Minibinder design against thymidylate synthase

The target is thymidylate synthase.

Target sequence: MATLEQPYLDLLNKIMIEGHDKEDRTGTGTRSIFGAQMRFNLSEGFPILTTKRVPFGLIKSELLWFLRGDTNIRFLLEHNNHIWDEWAFKNWVESDEYHGPDMTNFGLRSQEDAKFKQVYQEEMKKFDERILADRDFAVKFGNLGDVYGAQWRHWQKREGGFIDQIQNVIDQIKKTPYSRRLIVSAWNPEDVPNSALPPCHVLFQFYVNDGRLSVQLYQRSGDMFLGVPFNIASYSLLVNLIAQETGLKPGEFIHTLGDAHIYRNHFDQVKELLTRKPYDSPKLWLNPDKKKIEDFEMSDIKLVDYKHHGTIKAPVAV

Starting binder: MEIREFVEIMVDQPGLLYYFLFYVKRLGFSRSDVNKEVDELKEIEKGDKEIVKVLNEIKELLKQ

Co-folded model of the target and the binder:
């Protein structure tokens, strides 16, 4: 059995030893290397970390959300995924229809004031419950707009209409598998200046060889400790799903990073993680009856034999 | 969503615990199966006092 996470552990160590220290926009500071690449052979198992617990349920529901072209948090909430709630909640509490307690700077205030944190949690709960219960409310306040599902599946054309980049790539893999143009882009220069969070996952390209499907992701910015483990699993799952629809086996996930960085307040956590001996990587199971990526549900995707160390908590620097 | 995945989300985001029984019902999980996954995760996470505290709170919620 193989330990697929070693390239990630090696890059962490390389950044800690060889990286350049600099300030970031939060004042926390980072150590970074510009231009890094990791390779994961997906035929040997699934590259989710074993040196700490990684929450695969969040990875599954978010990827399925993107692949449906969905931008509404209602889908995520139906699967107990709350990672995008604050973006929608902000729009709600800033709207003319909101008449509850003042939520200005709720992210910072909830960290500093226990009484406010309770009020915030109650208001978020009411919001989430209303998103689930009231379809008209969800349509109005649950949509995020500028998330990867829209860029991947509903890319706006200059003259009207849209491009489904995922379906185009799937069709091309089936018809012209050796094409060098199997590309999905999320970076739209027209949209980026007005986006609340410009996409970190700029583009990815598929490659077919010897009946195996590989993908290379270019990620312009990578939080190595908190973000990159999630991203490795997400894109490795994406390759497996598209390979199944196209009748191929998974090949490699190639993870190319621009600014690969470790926040200073993650240094102790990285050092602890690097003391841990990895377990053998799990296997991925996909329901073999599912042939279209849009038809996969949460129960169709499972990790087999995922042995792992416990969590290492780290502060969010963003 | 697998039961272990559900328990992991709840323990990693303890601010969601007031949703706990809502999601147990919504996702169709048996309380005994949830309890089993809590016990297994508690063994894995035994070195983290905060996670063990949340897992104990989950066990109390399952008794309601």
């Amino acid at each position: 059995m193989a330990t697929l996470e070693q390239p990630y552990l090696d890059l962490l160590n390389k950044i800690m030893i060889e990286g350049h220290d600099k300030e970031d926009r939060t004042g926390t500071g980072t150590r970074s290397i510009f231009g890094a690449q990791m390779r994961f052979n997906l035929s040997e198992g699934f590259p989710i970390l074993t040196t700490k617990r990684v929450p695969f349920g969040l990875i599954k529901s978010e990827l399925l959300w993107f692949l449906r072209g969905d931008t509404n948090i209602r889908f995520l909430l139906e699967h107990n995924n709350h990672i995008w709630d604050e973006w929608a909640f902000k729009n709600w509490v800033e709207s003319d229809e909101y008449h509850g307690p003042d939520m200005t700077n709720f992210g910072l205030r909830s960290q500093e004031d226990a009484k406010f944190k309770q009020v915030y949690q109650e208001e978020m709960k009411k919001f989430d419950e209303r998103i689930l219960a009231d379809r008209d409310f969800a349509v109005k306040f649950g949509n995020l707009g500028d998330v990867y599902g829209a860029q991947w599946r509903h890319w706006q054309k200059r003259e009207g209409g849209f491009i489904d980049q995922i379906q185009n790539v799937i069709d091309q893999i089936k018809k012209t598998p050796y094409s060098r143009r199997l590309i999905v882009s999320a970076w739209n220069p027209e949209d980026v200046p007005n986006s609340a969070l410009p996409p970190c996952h700029v583009l990815f390209q598929f490659y077919v060889n010897d009946g195996r499907l590989s993908v290379q992701l270019y990620q312009r910015s990578g939080d190595m400790f908190l973000g990159v483990p999630f991203n490795i699993a997400s894109y490795s799952l994406l390759v497996n799903l598209i390979a199944q629809e196209t009748g191929l086996k998974p090949g490699e996930f190639i993870h190319t990073l621009g600014d690969a960085h470790i926040y200073r307040n993650h240094f102790d956590q990285v050092k602890e993680l690097l003391t841990r001996k990895p377990y053998d990587s799990p296997k991925l199971w996909l329901n073999p009856d599912k042939k279209k990526i849009e038809d996969f549900e949460m129960s169709d995707i499972k990790l087999v034999d995922y042995k792992h160390h416990g969590t290492i908590k780290a502060p969010v620097a963003v | 969503m697998e039961i272990r995945e559900f328990v992991e989300i709840m323990v990693d985001q303890p601010g969601l615990l007031y949703y706990f029984l809502f999601y147990v019902k919504r996702l169709g999980f048996s309380r005994s199966d949830v309890n089993k996954e809590v016990d297994e995760l508690k063994e894995i996470e035994k070195g983290d006092k905060e996670i063990v505290k949340v897992l104990n709170e989950i066990k109390e919620l399952l008794k309601q």

The structures and binding effects described here, however plausible, are computed and have not been measured.

The first candidate carries p.Arg4Glu in the binder's first helix and is predicted to bind far worse than the starting design, which remains the incumbent. Arg4 only grazes target His308, and glutamate finds no steady partner. The damage may be indirect, since binder Glu2 loses its salt bridge to target Lys302 and binder Glu45 loses a hydrogen bond to target Thr311.

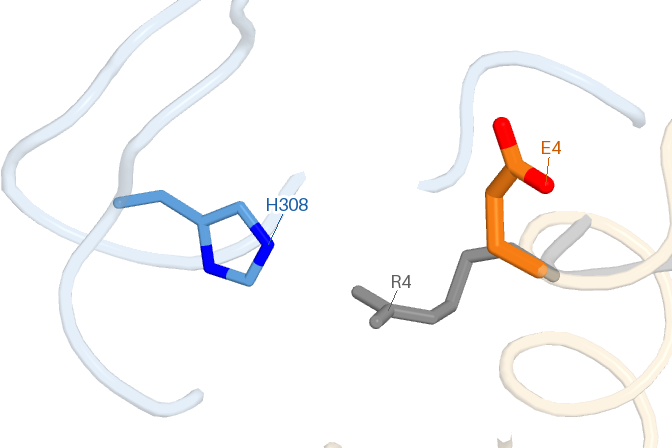
The p.Arg4Glu change beside target His308, with the old side chain gray, the new one orange and the target blue. Only one of the repeated predictions is pictured each time, with dashes for its possible hydrogen bonds; the discussion ignores those that don't recur across predictions.

In the second helix, p.Tyr18Phe is predicted to be very damaging. Tyr18 rests against target Lys125, and without its hydroxyl the binder has no reliable placement. That contact does not explain so large an effect.

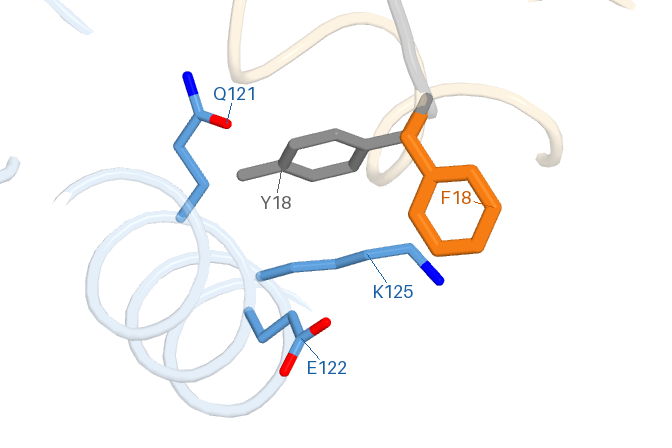
The p.Tyr18Phe variant laid onto the earlier pose, with target Gln121, Glu122 and Lys125.

The first-helix change p.Glu5His ranks far lower. Glu5 lies against target Gly57 and forms a salt bridge with target Lys60. The variant's pose is uncertain, plausibly because a mostly neutral histidine cannot replace that charge pair.

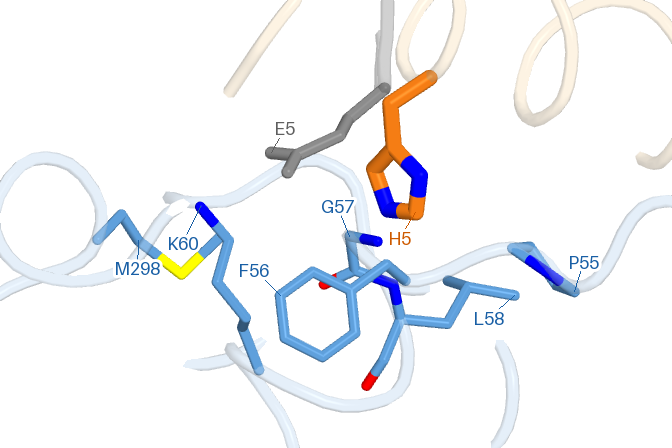
The p.Glu5His variant laid onto the earlier pose, near target Gly57 and Lys60.

Together, p.Glu8Ile and p.Tyr19Phe are predicted to diminish binding sharply. Glu8, in the first helix, touches target Arg53. Tyr19, in the second, sits against target His82, Lys125 and Asp128 and hydrogen-bonds to the aspartate. Both changes remove polar groups, but with no dependable pose neither can be singled out.

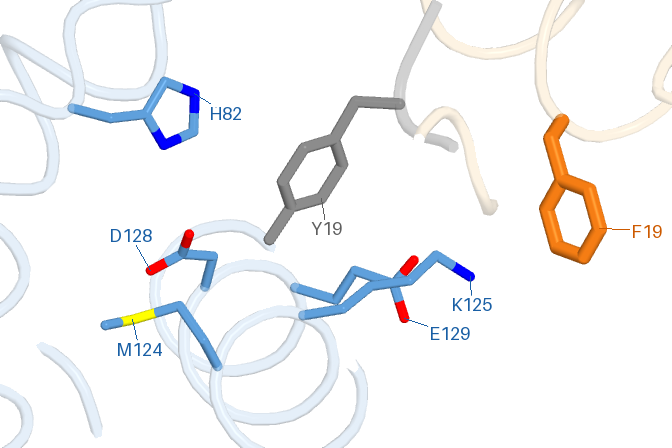
The p.Tyr19Phe change laid onto the earlier pose, among target His82, Lys125 and Asp128.

A candidate combining p.Ile9Val and p.Asp12Ile in the first helix is predicted to bind much worse. Valine shortens a side chain that meets target Leu58, while isoleucine cannot keep Asp12's salt bridge to target Arg53. Either could account for the failure to settle into a pose.

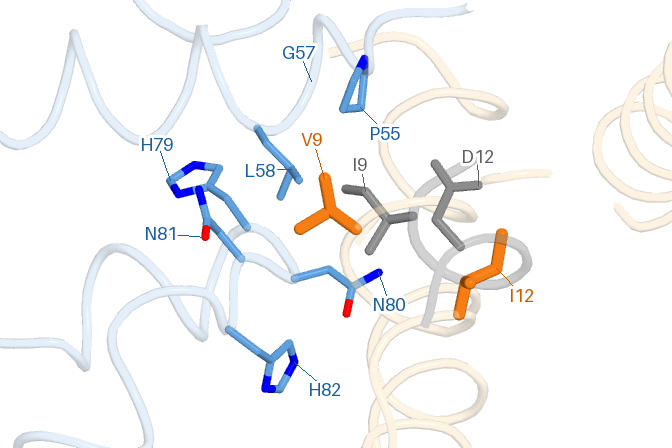
The p.Asp12Ile and p.Ile9Val changes laid onto the earlier pose, near target Pro55, Gly57 and Leu58.

Pairing p.Tyr18Phe with p.Leu27Phe, also in the second helix, is predicted to be very harmful. Leu27 only brushes target Glu78, and a larger ring there does not restore a credible complex.

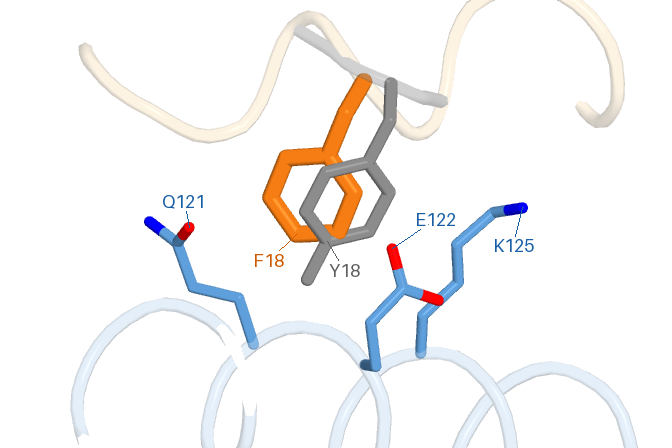
The p.Tyr18Phe change with target Gln121, Glu122 and Lys125.

With p.Glu45Ile in the third helix and p.Ile51Met in the fourth, the design ranks far lower. Glu45 forms a salt bridge with target Arg53 and hydrogen-bonds to target Thr311, while Ile51 leans on Thr311 and target Lys313. No convincing pose emerges. Isoleucine cannot make the glutamate's polar contacts, though the methionine may share the blame.

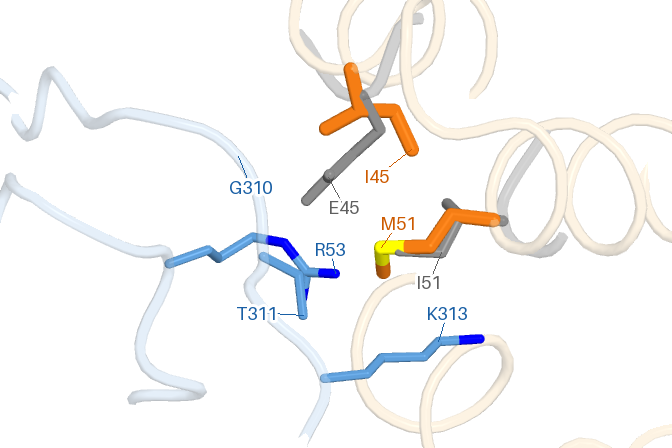
The p.Glu45Ile and p.Ile51Met changes laid onto the earlier pose, beside target Arg53, Thr311 and Lys313.

Combining p.Tyr18Phe with p.Glu45Gln is predicted to diminish binding greatly. The pose shifts, with Phe18 still on target Lys125 and neutral Gln45 hydrogen-bonding to target His308 in place of Glu45's contacts with Arg53 and Thr311. The lost charge may matter, but p.Tyr18Phe is already predicted to be harmful alone.

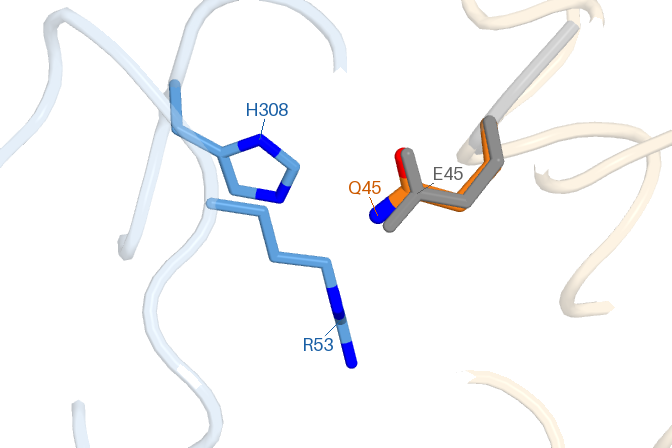
The p.Glu45Gln change near target Arg53 and His308, with the old binder laid onto the new pose.

The third-helix pair p.Ile44Thr and p.Glu45His is predicted to be severely damaging, leaving the starting design as the incumbent. Threonine offers less nonpolar surface than Ile44, which lies against target His308, and the pose is unresolved. Every replacement of Glu45 removes its charge and fares badly, suggesting a need for an acid, although none is tested alone.

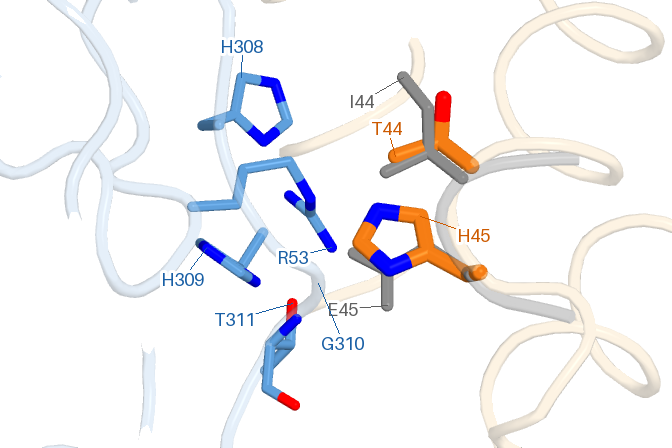
The p.Glu45His and p.Ile44Thr changes laid onto the earlier pose, near target Arg53, His308 and Thr311.

The candidate with p.Tyr18Phe and p.Glu50Tyr is predicted to bind better and becomes the incumbent. Phe18 touches target Gln121 as well as Lys125. In the fourth helix, Glu50's salt bridge to target Lys313 gives way to a tyrosine lying against Thr311 and Lys313, whose carbon chain can suit an aromatic ring. Binder Met1 also moves from target Gly57 and Met298 to His79. Given how p.Tyr18Phe fares alone, Tyr50 is the likelier source of the gain, but the two may depend on each other.

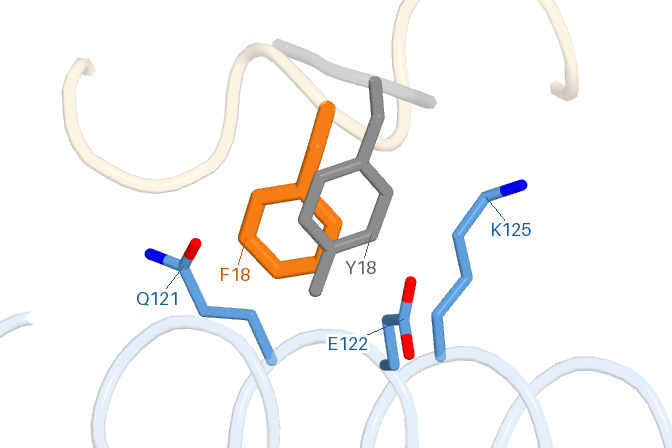
The p.Tyr18Phe change alongside target Gln121, Glu122 and Lys125.

Adding p.Glu8Asp and p.Phe22Trp is predicted to be very harmful. Asp8 gains a salt bridge with target Arg53, but in the second helix Trp22 keeps only target Leu132, where Phe22 also reaches Glu129. Binder Gln13 and Tyr23 lose contacts with target His82. The bulkier ring may unseat this region, though the pair leaves the cause open.

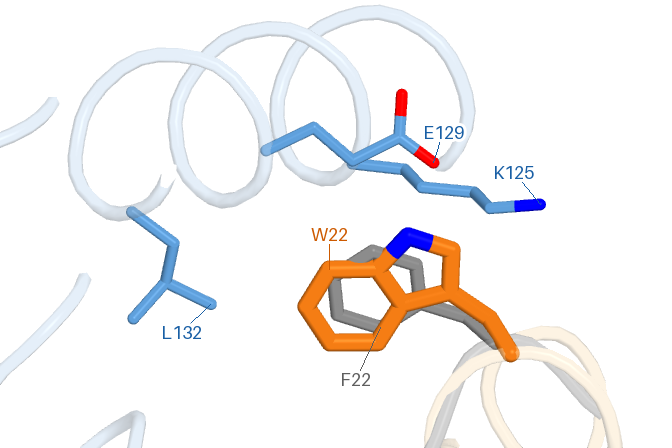
The p.Phe22Trp change with target Lys125, Glu129 and Leu132.

Together, p.Leu16Tyr and p.Ile51Phe are predicted to boost binding, and both pass into the new incumbent. Position 16, in the loop before the second helix, stays against target His82. Position 51, which by now rests on target Arg53, also keeps its partner. Aromatic rings may offer better surfaces to histidine and arginine, but neither change can take sole credit.

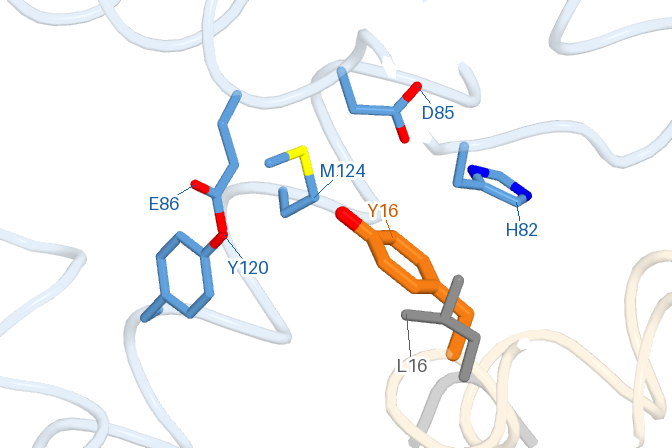
The p.Leu16Tyr change near target His82, Asp85 and Glu86.

In the third helix, p.Glu37Lys ranks lower than the incumbent. Neither side chain holds a steady contact with the target, so the contacts do not explain the result.

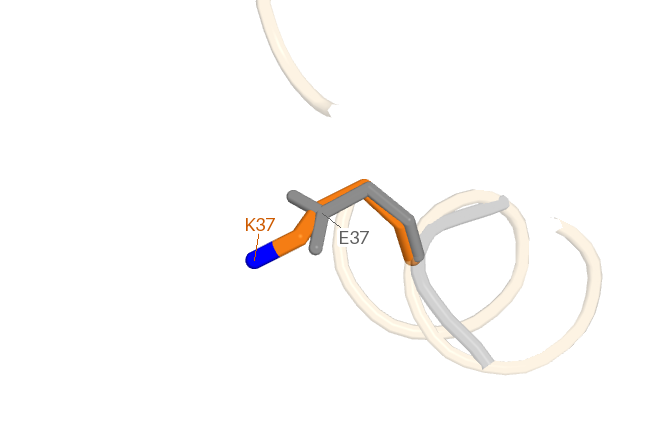
The p.Glu37Lys change, with no target residue close enough to draw.

A candidate with p.Asp12Ser and p.Tyr16His is predicted to bind worse. Ser12 still touches target Pro55 but gives up the salt bridge to Arg53, which binder Asp48 now engages. His16 stays on target His82 with a smaller ring. Either the lost charge or the reduced surface could be responsible.

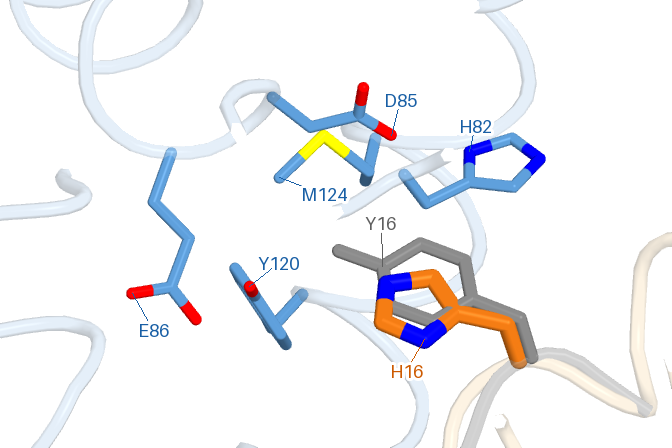
The p.Tyr16His change near target His82, Asp85 and Glu86.

Making p.Met1Phe at the binder's N-terminus along with p.Asp12Glu is predicted to be harmful. Phe1 loses methionine's contact with target His79, while the longer Glu12 keeps both Pro55 and the salt bridge to Arg53. Binder Glu45 also loses the hydrogen bond it has acquired with target His308. Keeping the charge at position 12 does not ensure a good result here.

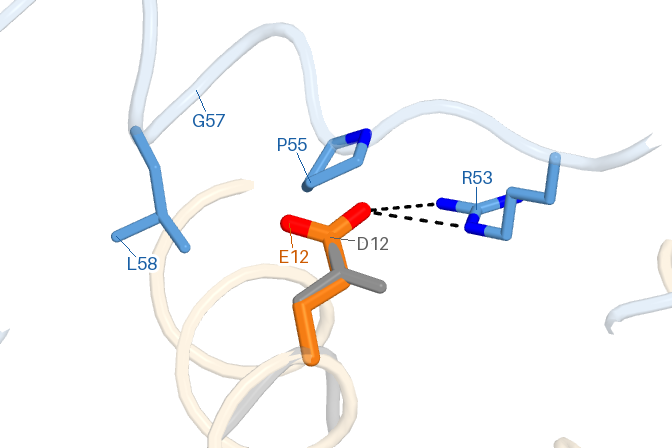
The p.Asp12Glu change with target Arg53, Pro55, Gly57 and Leu58.

On its own, p.Tyr19Leu is predicted to be advantageous and gives a new incumbent. Leucine keeps the packing against target His82, Lys125 and Asp128 while surrendering tyrosine's hydrogen bonds to Asp128 and the backbone of Met124 and Lys125. Binder Tyr16, Phe18 and Tyr23 gain contacts with target Asp85, Met124 and Leu77, respectively. The smaller side chain may let its neighbors settle closer, which suggests that the earlier failure involving p.Tyr19Phe is not simply a matter of a missing hydroxyl.

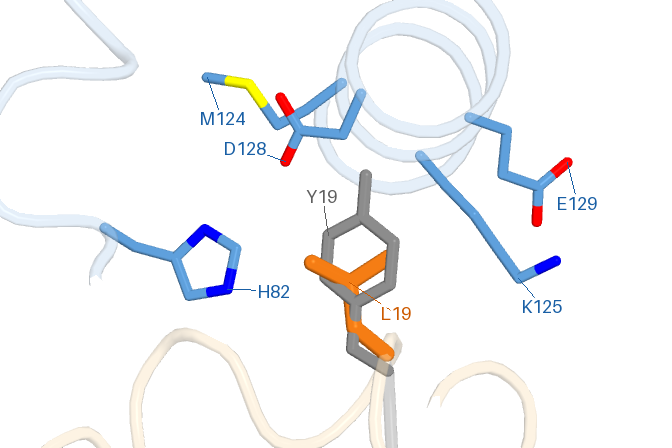
The p.Tyr19Leu change among target His82, Met124, Lys125 and Asp128.

This incumbent is the best design overall. It carries p.Leu16Tyr, p.Tyr18Phe, p.Tyr19Leu, p.Glu50Tyr and p.Ile51Phe, has a confidently modeled interface, and is predicted to bind far better than the start.

Final binder: MEIREFVEIMVDQPGYLFLFLFYVKRLGFSRSDVNKEVDELKEIEKGDKYFVKVLNEIKELLKQ

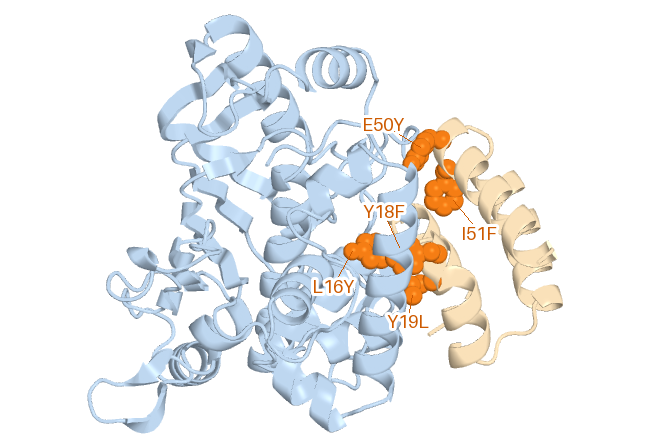
The whole final complex, with the target pale blue, the binder pale orange and the changed side chains as orange spheres.

Against this target, the predictions favor acidic side chains facing its basic residues: binder Glu5 at Lys60, and Asp12 and Glu45 at Arg53. They also favor a largely nonpolar face of binder Tyr16, Phe18, Leu19, Phe22 and Tyr23 across target His82 and the helix from Gln121 to Leu132, with Gln13 and Tyr23 supplying hydrogen bonds around His82. In the fourth helix they prefer aromatic rings, with Tyr50 on target Thr311 and Lys313 and Phe51 on Arg53.

The predictions argue against histidine at binder position 5, charge reversals at 4 and 37, and Phe18 without Tyr50. With less certainty, because the changes come in pairs, they also discourage removing the acid at 12 or 45, enlarging Phe22 to tryptophan, and replacing Met1 with phenylalanine.